User: The target is an HTH cro/C1-type domain-containing protein, and the binder is an antibody Fv.

Target: MATNGMRPIHPGEILRDEFLMEFDISPAALARALKVSAPTVNDIVREQRGISADMAIRLGRYFDTSAQFWMNLQSEYSLATAYAANGKQIEHEIEPLLAHG

Starting design: VH: QVQLEQSGAEVKKPGSSVKVSCKASGPNIDLAILSWVRQAPGQGLEWMGRIILKNGKTNYAQKFQGRVTFTADKSTATSYMELRSLKSEDTAVYYCARILPFSSDGAMHVWGLGTTVTVSS VL: DIVMTQSPLSLPVIPGEPASISCRSSQSLLLFYGYNALDWYLQKPGQSPQLLIYLASNRASGVPDRFSGSGSGTDFTLTISRVEAEDVGVYYCLQGFSKESYTFGGGTKLEIK

The predicted pose of the binder on its target:
Amino acid sequence: MATNGMRPIHPGEILRDEFLMEFDISPAALARALKVSAPTVNDIVREQRGISADMAIRLGRYFDTSAQFWMNLQSEYSLATAYAANGKQIEHEIEPLLAHG
Amino acid sequence: QVQLEQSGAEVKKPGSSVKVSCKASGPNIDLAILSWVRQAPGQGLEWMGRIILKNGKTNYAQKFQGRVTFTADKSTATSYMELRSLKSEDTAVYYCARILPFSSDGAMHVWGLGTTVTVSS
Amino acid sequence: DIVMTQSPLSLPVIPGEPASISCRSSQSLLLFYGYNALDWYLQKPGQSPQLLIYLASNRASGVPDRFSGSGSGTDFTLTISRVEAEDVGVYYCLQGFSKESYTFGGGTKLEIK
Repeated sequence: MATNGMRPIHPGEILRDEFLMEFDISPAALARALKVSAPTVNDIVREQRGISADMAIRLGRYFDTSAQFWMNLQSEYSLATAYAANGKQIEHEIEPLLAHG
Repeated sequence: QVQLEQSGAEVKKPGSSVKVSCKASGPNIDLAILSWVRQAPGQGLEWMGRIILKNGKTNYAQKFQGRVTFTADKSTATSYMELRSLKSEDTAVYYCARILPFSSDGAMHVWGLGTTVTVSS
Repeated sequence: DIVMTQSPLSLPVIPGEPASISCRSSQSLLLFYGYNALDWYLQKPGQSPQLLIYLASNRASGVPDRFSGSGSGTDFTLTISRVEAEDVGVYYCLQGFSKESYTFGGGTKLEIK
């Protein structure tokens, strides 16, 4: 089997590894800074919750990124996961508008 | 808006050390990552390394490993670059520059004015 | 370390005409999600460098839209659609693939004829 390293990457992995660990910020400290509940942040870093638009705005403000950066990460993850789980089934179920009549 | 203020010009003898400061100001300074870049007269830009002000974590370019030390004083938002065992080829302008925390590419969005270090016997 | 090769070394241009500067890396700069870790800087005479383009194609704040970046993997191009007199200086690419080893290209000097 050829392994090409193209696994879906949850935004929580990026938040945890590139932001929290890099800057020695605990999930609890982040929750306080973002004024959200600790379970909200913990679930994201455990990859059990996606990043909502509200959270993207908060993360963007705190980390001096764009909110769009976080939404792009979430969008890419959601799409990759959906394709892996259901892509072929959906392609079988849905007829393209301009195909064949 | 982030601003970077560097210390003044230095004249040094071969074999000595130099310590250049870079004070950062502006919003979100706790998350500042500073890069150090030098430019010898008539030459191109040379990346020396980076430091996170909050925790002092560093990455040094291999060429400077063992000769350079970056430090940070987070109470004053200041980084220091110390280059040891100076040689004449270390004569250069030394810049500090701010990397945005989420710049996966290390893009340097804000630059100091540079500090000229002259090494002569 | 990743070697960065810029061309041309010197680029004389007539004002109002387009210009292109090439940057090649010795290995792919492609990060996850399709981002390329390649930046472009301009150093005007007597000034500090300033960022023009980051992640291969994104203009930095305040950079005129006549500047654009393109390319992926190992081959990258900075394009100036209509060169103005204020664009003179030395252009550098930077690879930022790993925080442990950033590398500048050798530079391209843009001059107005």

How does it sit?

Expert: All structures and outcomes here are computed, with nothing measured in a lab. Numbering is sequential along each chain, and binder residues are marked VH or VL.

VH L31, I33 and I52 surround target F23, with VH L31 also reaching target Y62 and F63. VH F102 rests against target F19 and T65. VH R50 and VL K99 form salt bridges with target E22, as VH K57 does with target D24. VL F32 and Y33 cover target I9, I14 and L73. This is the template until a design improves on it.

User: VH S103 and A107 make no lasting contact with the target. Should VH S103->L/A107->S be considered a downgrade?

Expert: No, a predicted upgrade, and it becomes the template. Both new residues only graze target D64, while VH F102 leaves target T65. These contacts explain little, and neither replacement can be credited alone.

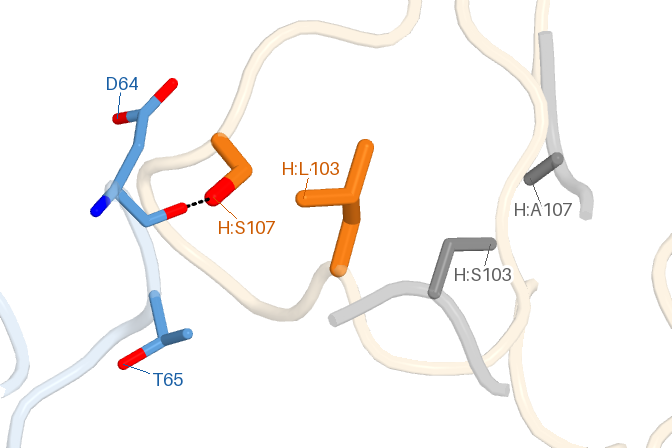
VH S103->L/A107->S near target D64 and T65, with old side chains gray, new ones orange and target residues blue. Here and below, any dashes link polar atoms that lie close in one sampled model; the text goes by what most predictions agree on, which may be fewer bonds.

User: VH M108 has no regular partner on the target. Suppose VH M108->N were present. Would this be a poorer binder?

Expert: No, a better one in the prediction, so it is carried forward. The asparagine hydrogen-bonds to target D64, and VL Y33 gains a bond to the target's I9 backbone. An amide probably suits the carboxylate better than methionine does.

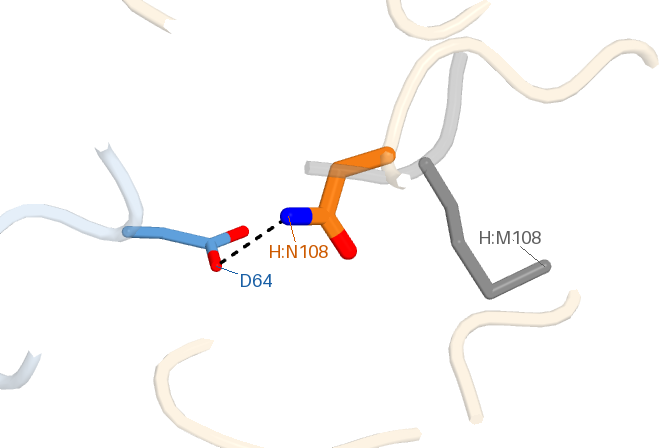
VH M108->N beside target D64.

User: VH L100 just brushes target D64. Would VH L100->F be a gain or a loss for binding?

Expert: A predicted gain, and it joins the template. The ring settles against target F19, likely providing nonpolar contact that leucine could not reach. Nearby, VH S104 gains a backbone hydrogen bond with target D64.

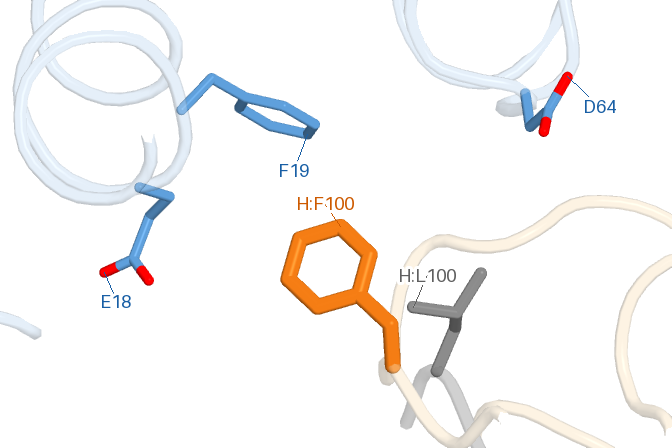
VH L100->F with target E18, F19 and D64.

User: VL Y33 bonds to the target's I9 backbone and touches I9, E76 and Y77. VL Y35 meets target F69 and hydrogen-bonds to N72. Evaluate the effect of VL Y33->W/Y35->S on affinity.

Expert: Predicted affinity decreases, so the template stays. The tryptophan lies against target I14, F69 and L73 instead, and the serine loses touch. Giving up the tyrosines' hydrogen bonds may contribute, though the replacements cannot be separated here.

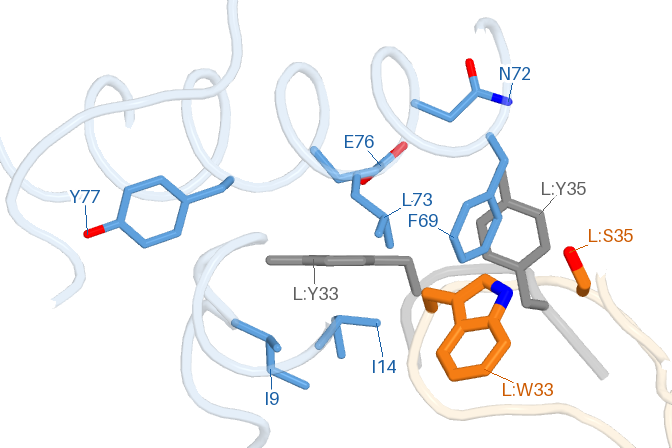
VL Y33->W/Y35->S with target I9, I14, F69, N72, L73, E76 and Y77.

User: VH R50 pairs with target E22, and VH F100 touches target F19. Is VH R50->E/F100->K a downgrade from the template?

Expert: Yes, a large predicted downgrade. The glutamate puts a negative charge near target E22, and the lysine finds no partner. Repulsion in place of a salt bridge and the loss of aromatic contact are both plausible causes.

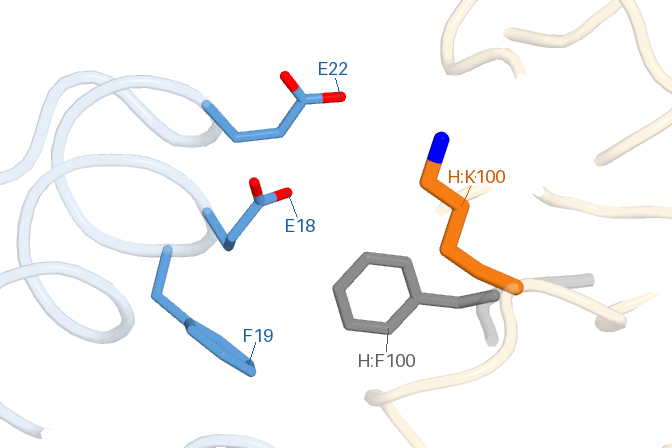
VH F100->K with target E18, F19 and E22.

User: VL E100 makes no consistent target contact. With VL E100->R, would this become a poorer binder?

Expert: No, it is predicted to be about as good as before, and the template is unchanged. The arginine does form a salt bridge with target E22. Perhaps it adds little because VH R50 and VL K99 already pair with that residue.

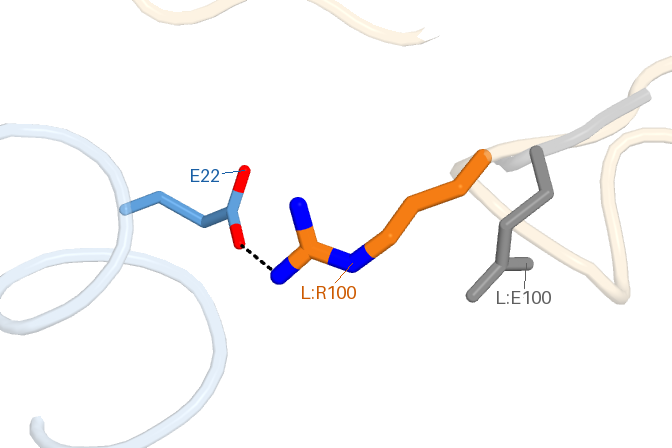
VL E100->R beside target E22.

User: VH L31 touches target F23, Y62 and F63, and VH I52 touches target E22 and F23. VH S104 bonds to target D64 through the backbone and meets T65 and S66. Would VH L31->Y/I52->K/S104->D be a gain or a loss?

Expert: A large predicted loss, with the binder sitting differently. The tyrosine meets target I25, the lysine bonds to target D24 and the M21 and E22 backbone, and the aspartate only skims target D64. The new polar bonds apparently cannot make up for uncovering target F23, and an acid near D64 may add to the cost.

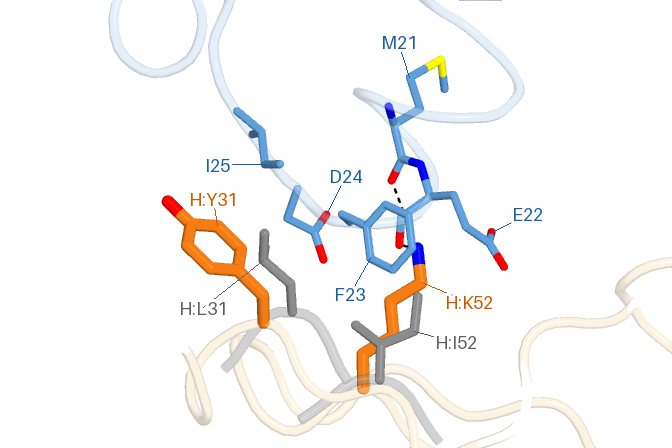
VH L31->Y/I52->K with target M21 through I25, the old binder laid onto the new pose.

User: In the template, VH L31 still meets target F23, Y62 and F63, and VH R50 pairs with target E22. How does VH L31->P/R50->H affect affinity?

Expert: Modelled affinity decreases, so it is set aside. Proline keeps target F23 and F63 but misses Y62, and histidine hardly reaches target E22. Reduced nonpolar coverage or the missing salt bridge could each be responsible.

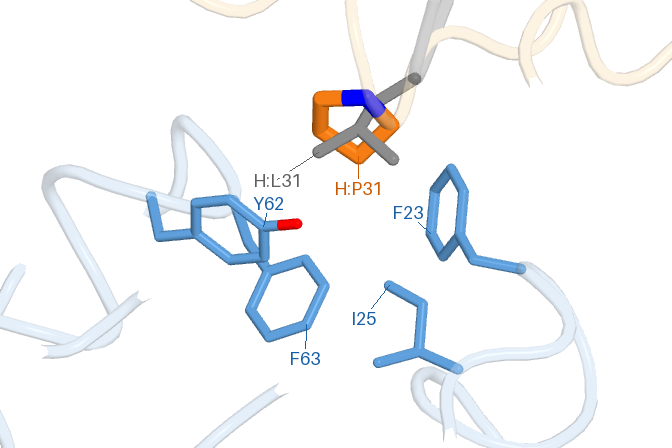
VH L31->P with target F23, I25, Y62 and F63.

User: VL L30 sits clear of the target, while VH L31 has its aromatic neighbours. Should VH L31->Q/VL L30->P count as a downgrade?

Expert: Yes, a large one in the prediction. Glutamine retains only target F23, probably being too polar for this patch. The proline makes no contact, but it may reshape its loop, since VL Y33 loses its bond to the target's I9 backbone.

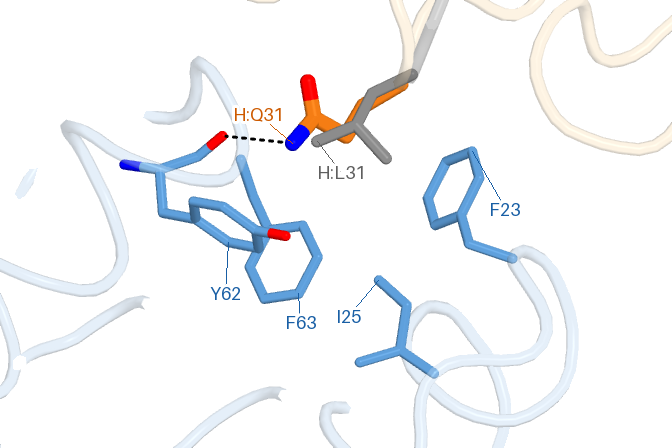
VH L31->Q with target F23, I25, Y62 and F63.

User: VH F102 lies against target E18, F19 and F69. Suppose VH F102->Y were present. Would binding be poorer?

Expert: No, it is expected to be about the same, and the template keeps phenylalanine. Tyrosine touches the same residues, suggesting that the ring does the work and the hydroxyl is merely tolerated.

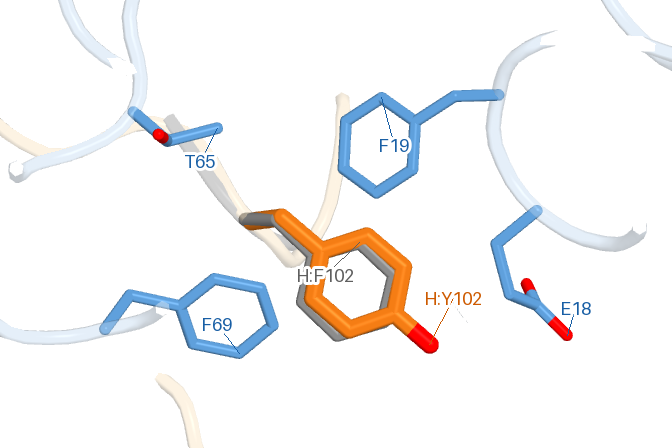
VH F102->Y with target E18, F19, T65 and F69.

User: VH L103 touches target D64, VH S104 bonds to that residue's backbone, and VL Y33 spans target I9, E76 and Y77. Is VH L103->Y/VH S104->N/VL Y33->W a gain or a loss?

Expert: A predicted loss, so none is kept. VH Y103 reaches target F19, T65 and F69, while VH F100 loses F19. The asparagine touches only target T65, and the tryptophan again moves to target I14, F69 and L73. The lost bonds to the target's D64 and I9 backbone may outweigh the new ring contacts.

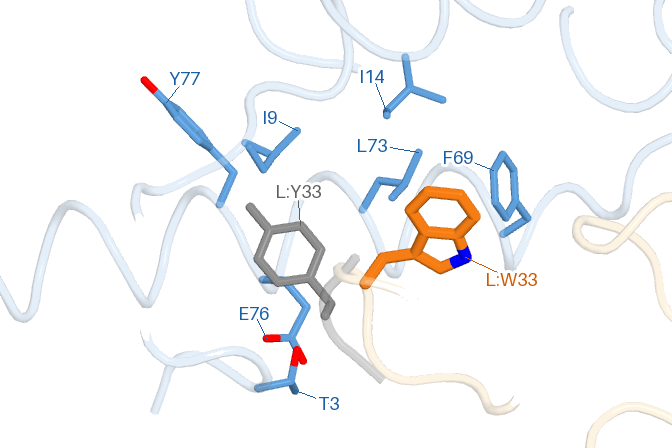
VL Y33->W with target I9, I14, F69, L73, E76 and Y77.

User: VL Y35 touches target F69 and bonds to N72. Evaluate the effect of VL Y35->A on affinity.

Expert: Computed affinity decreases, and the tyrosine stays. Alanine reaches neither residue, and VL Y33 abandons target I9 and E76 for F69. This lone replacement suggests that VL Y35 both grips the target and helps position its neighbour.

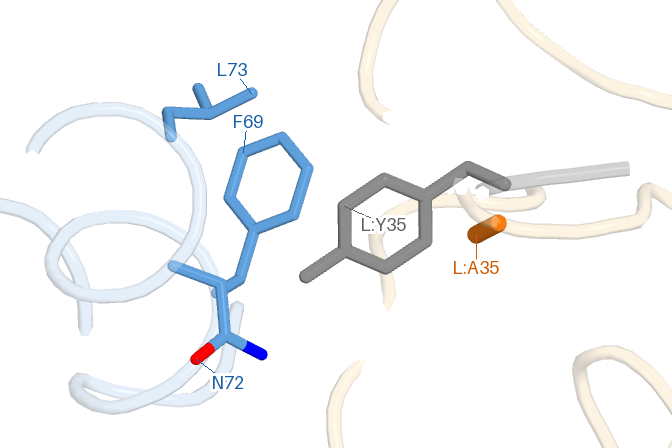
VL Y35->A with target F69, N72 and L73.

User: VH F100 rests against target F19. Would VH F100->E be a downgrade?

Expert: Yes, a predicted downgrade, and it is dropped. Glutamate makes no lasting contact, and VH F102 loses target F69. Together with the leucine and lysine designs, this suggests the site prefers a large nonpolar ring.

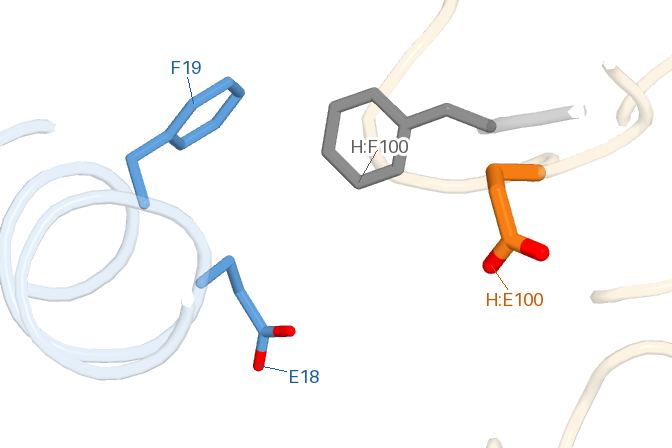
VH F100->E with target E18 and F19.

User: VH S104 contacts target D64, T65 and S66, VL G96 has no target partner, and VL K99 pairs with target E22. With VH S104->Q/VL G96->T/VL K99->S, would this be a poorer binder?

Expert: No, a better one by prediction, and it becomes the template. Glutamine keeps the backbone bond and adds another hydrogen bond to target D64, which VH S107 now also bonds. VH F100 gains target F23. The threonine makes no contact, and VL S99 scarcely touches target E22. Glutamine's reach may help, but no design isolates it.

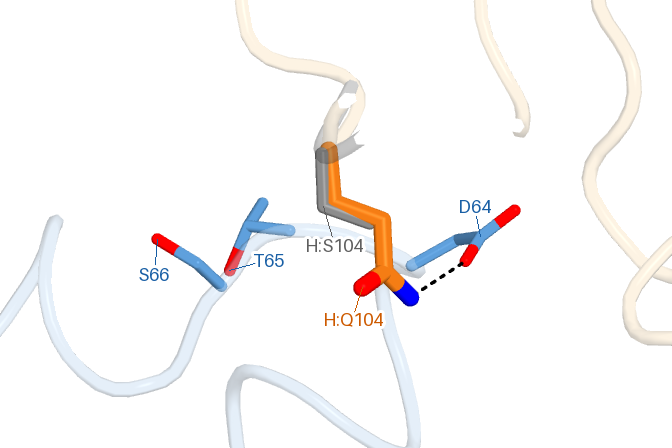
VH S104->Q with target D64, T65 and S66.

User: VH N28 grazes target R61 and D64, VH I52 touches target E22 and F23, and VL Y33 bonds to the target's I9 backbone. Would VH N28->D/VH I52->V/VL Y33->F be a gain or a loss?

Expert: A predicted loss, leaving the template as it is. The aspartate forms a salt bridge with target R61, but valine loses target E22, and phenylalanine, lacking a hydroxyl, loses the I9 bond and target Y77. VH Q104 and S107 also give up hydrogen bonds to target D64. These losses likely outweigh the new charge pair.

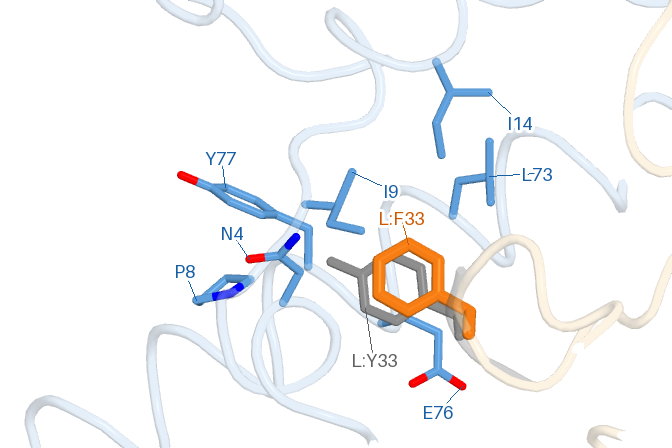
VL Y33->F with target I9, I14, L73, E76 and Y77.

User: Which design is best overall?

Expert: The one carrying VH L100->F/S103->L/S104->Q/A107->S/M108->N and VL G96->T/K99->S. It is predicted to bind far better than the start, with a confidently modelled interface.

Final design: VH: QVQLEQSGAEVKKPGSSVKVSCKASGPNIDLAILSWVRQAPGQGLEWMGRIILKNGKTNYAQKFQGRVTFTADKSTATSYMELRSLKSEDTAVYYCARIFPFLQDGSNHVWGLGTTVTVSS VL: DIVMTQSPLSLPVIPGEPASISCRSSQSLLLFYGYNALDWYLQKPGQSPQLLIYLASNRASGVPDRFSGSGSGTDFTLTISRVEAEDVGVYYCLQTFSSESYTFGGGTKLEIK

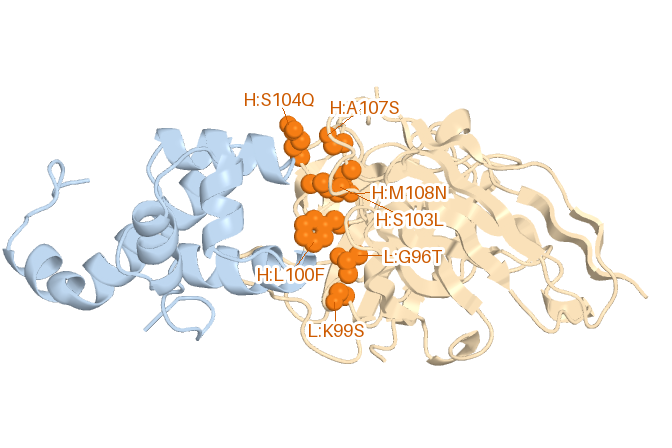
The whole final complex, with the target pale blue, the binder pale orange and side chains that differ from the start as orange spheres.

User: What does this target want from a binder?

Expert: The predictions favor nonpolar cover for its aromatic residues: a ring at VH 100 against target F19 and F23, phenylalanine or tyrosine at VH 102, and aliphatic VH L31, I33 and I52 around target F23.

Around target D64, they favor neutral hydrogen-bonding side chains, such as VH Q104, S107 and N108, alongside the salt bridge from VH R98. Target E22 appears well served by VH R50, with little gained from more positive charge. On VL, they favor F32 against target I14, F69 and L73, with tyrosines at 33 and 35 meeting target I9 and F69 respectively.

They disfavor charge at VH 100 and a small residue at VL 35. Designs replacing VH L31, R50, I52 or VL Y33 also fared worse, though always with other replacements present, so those positions are less certain.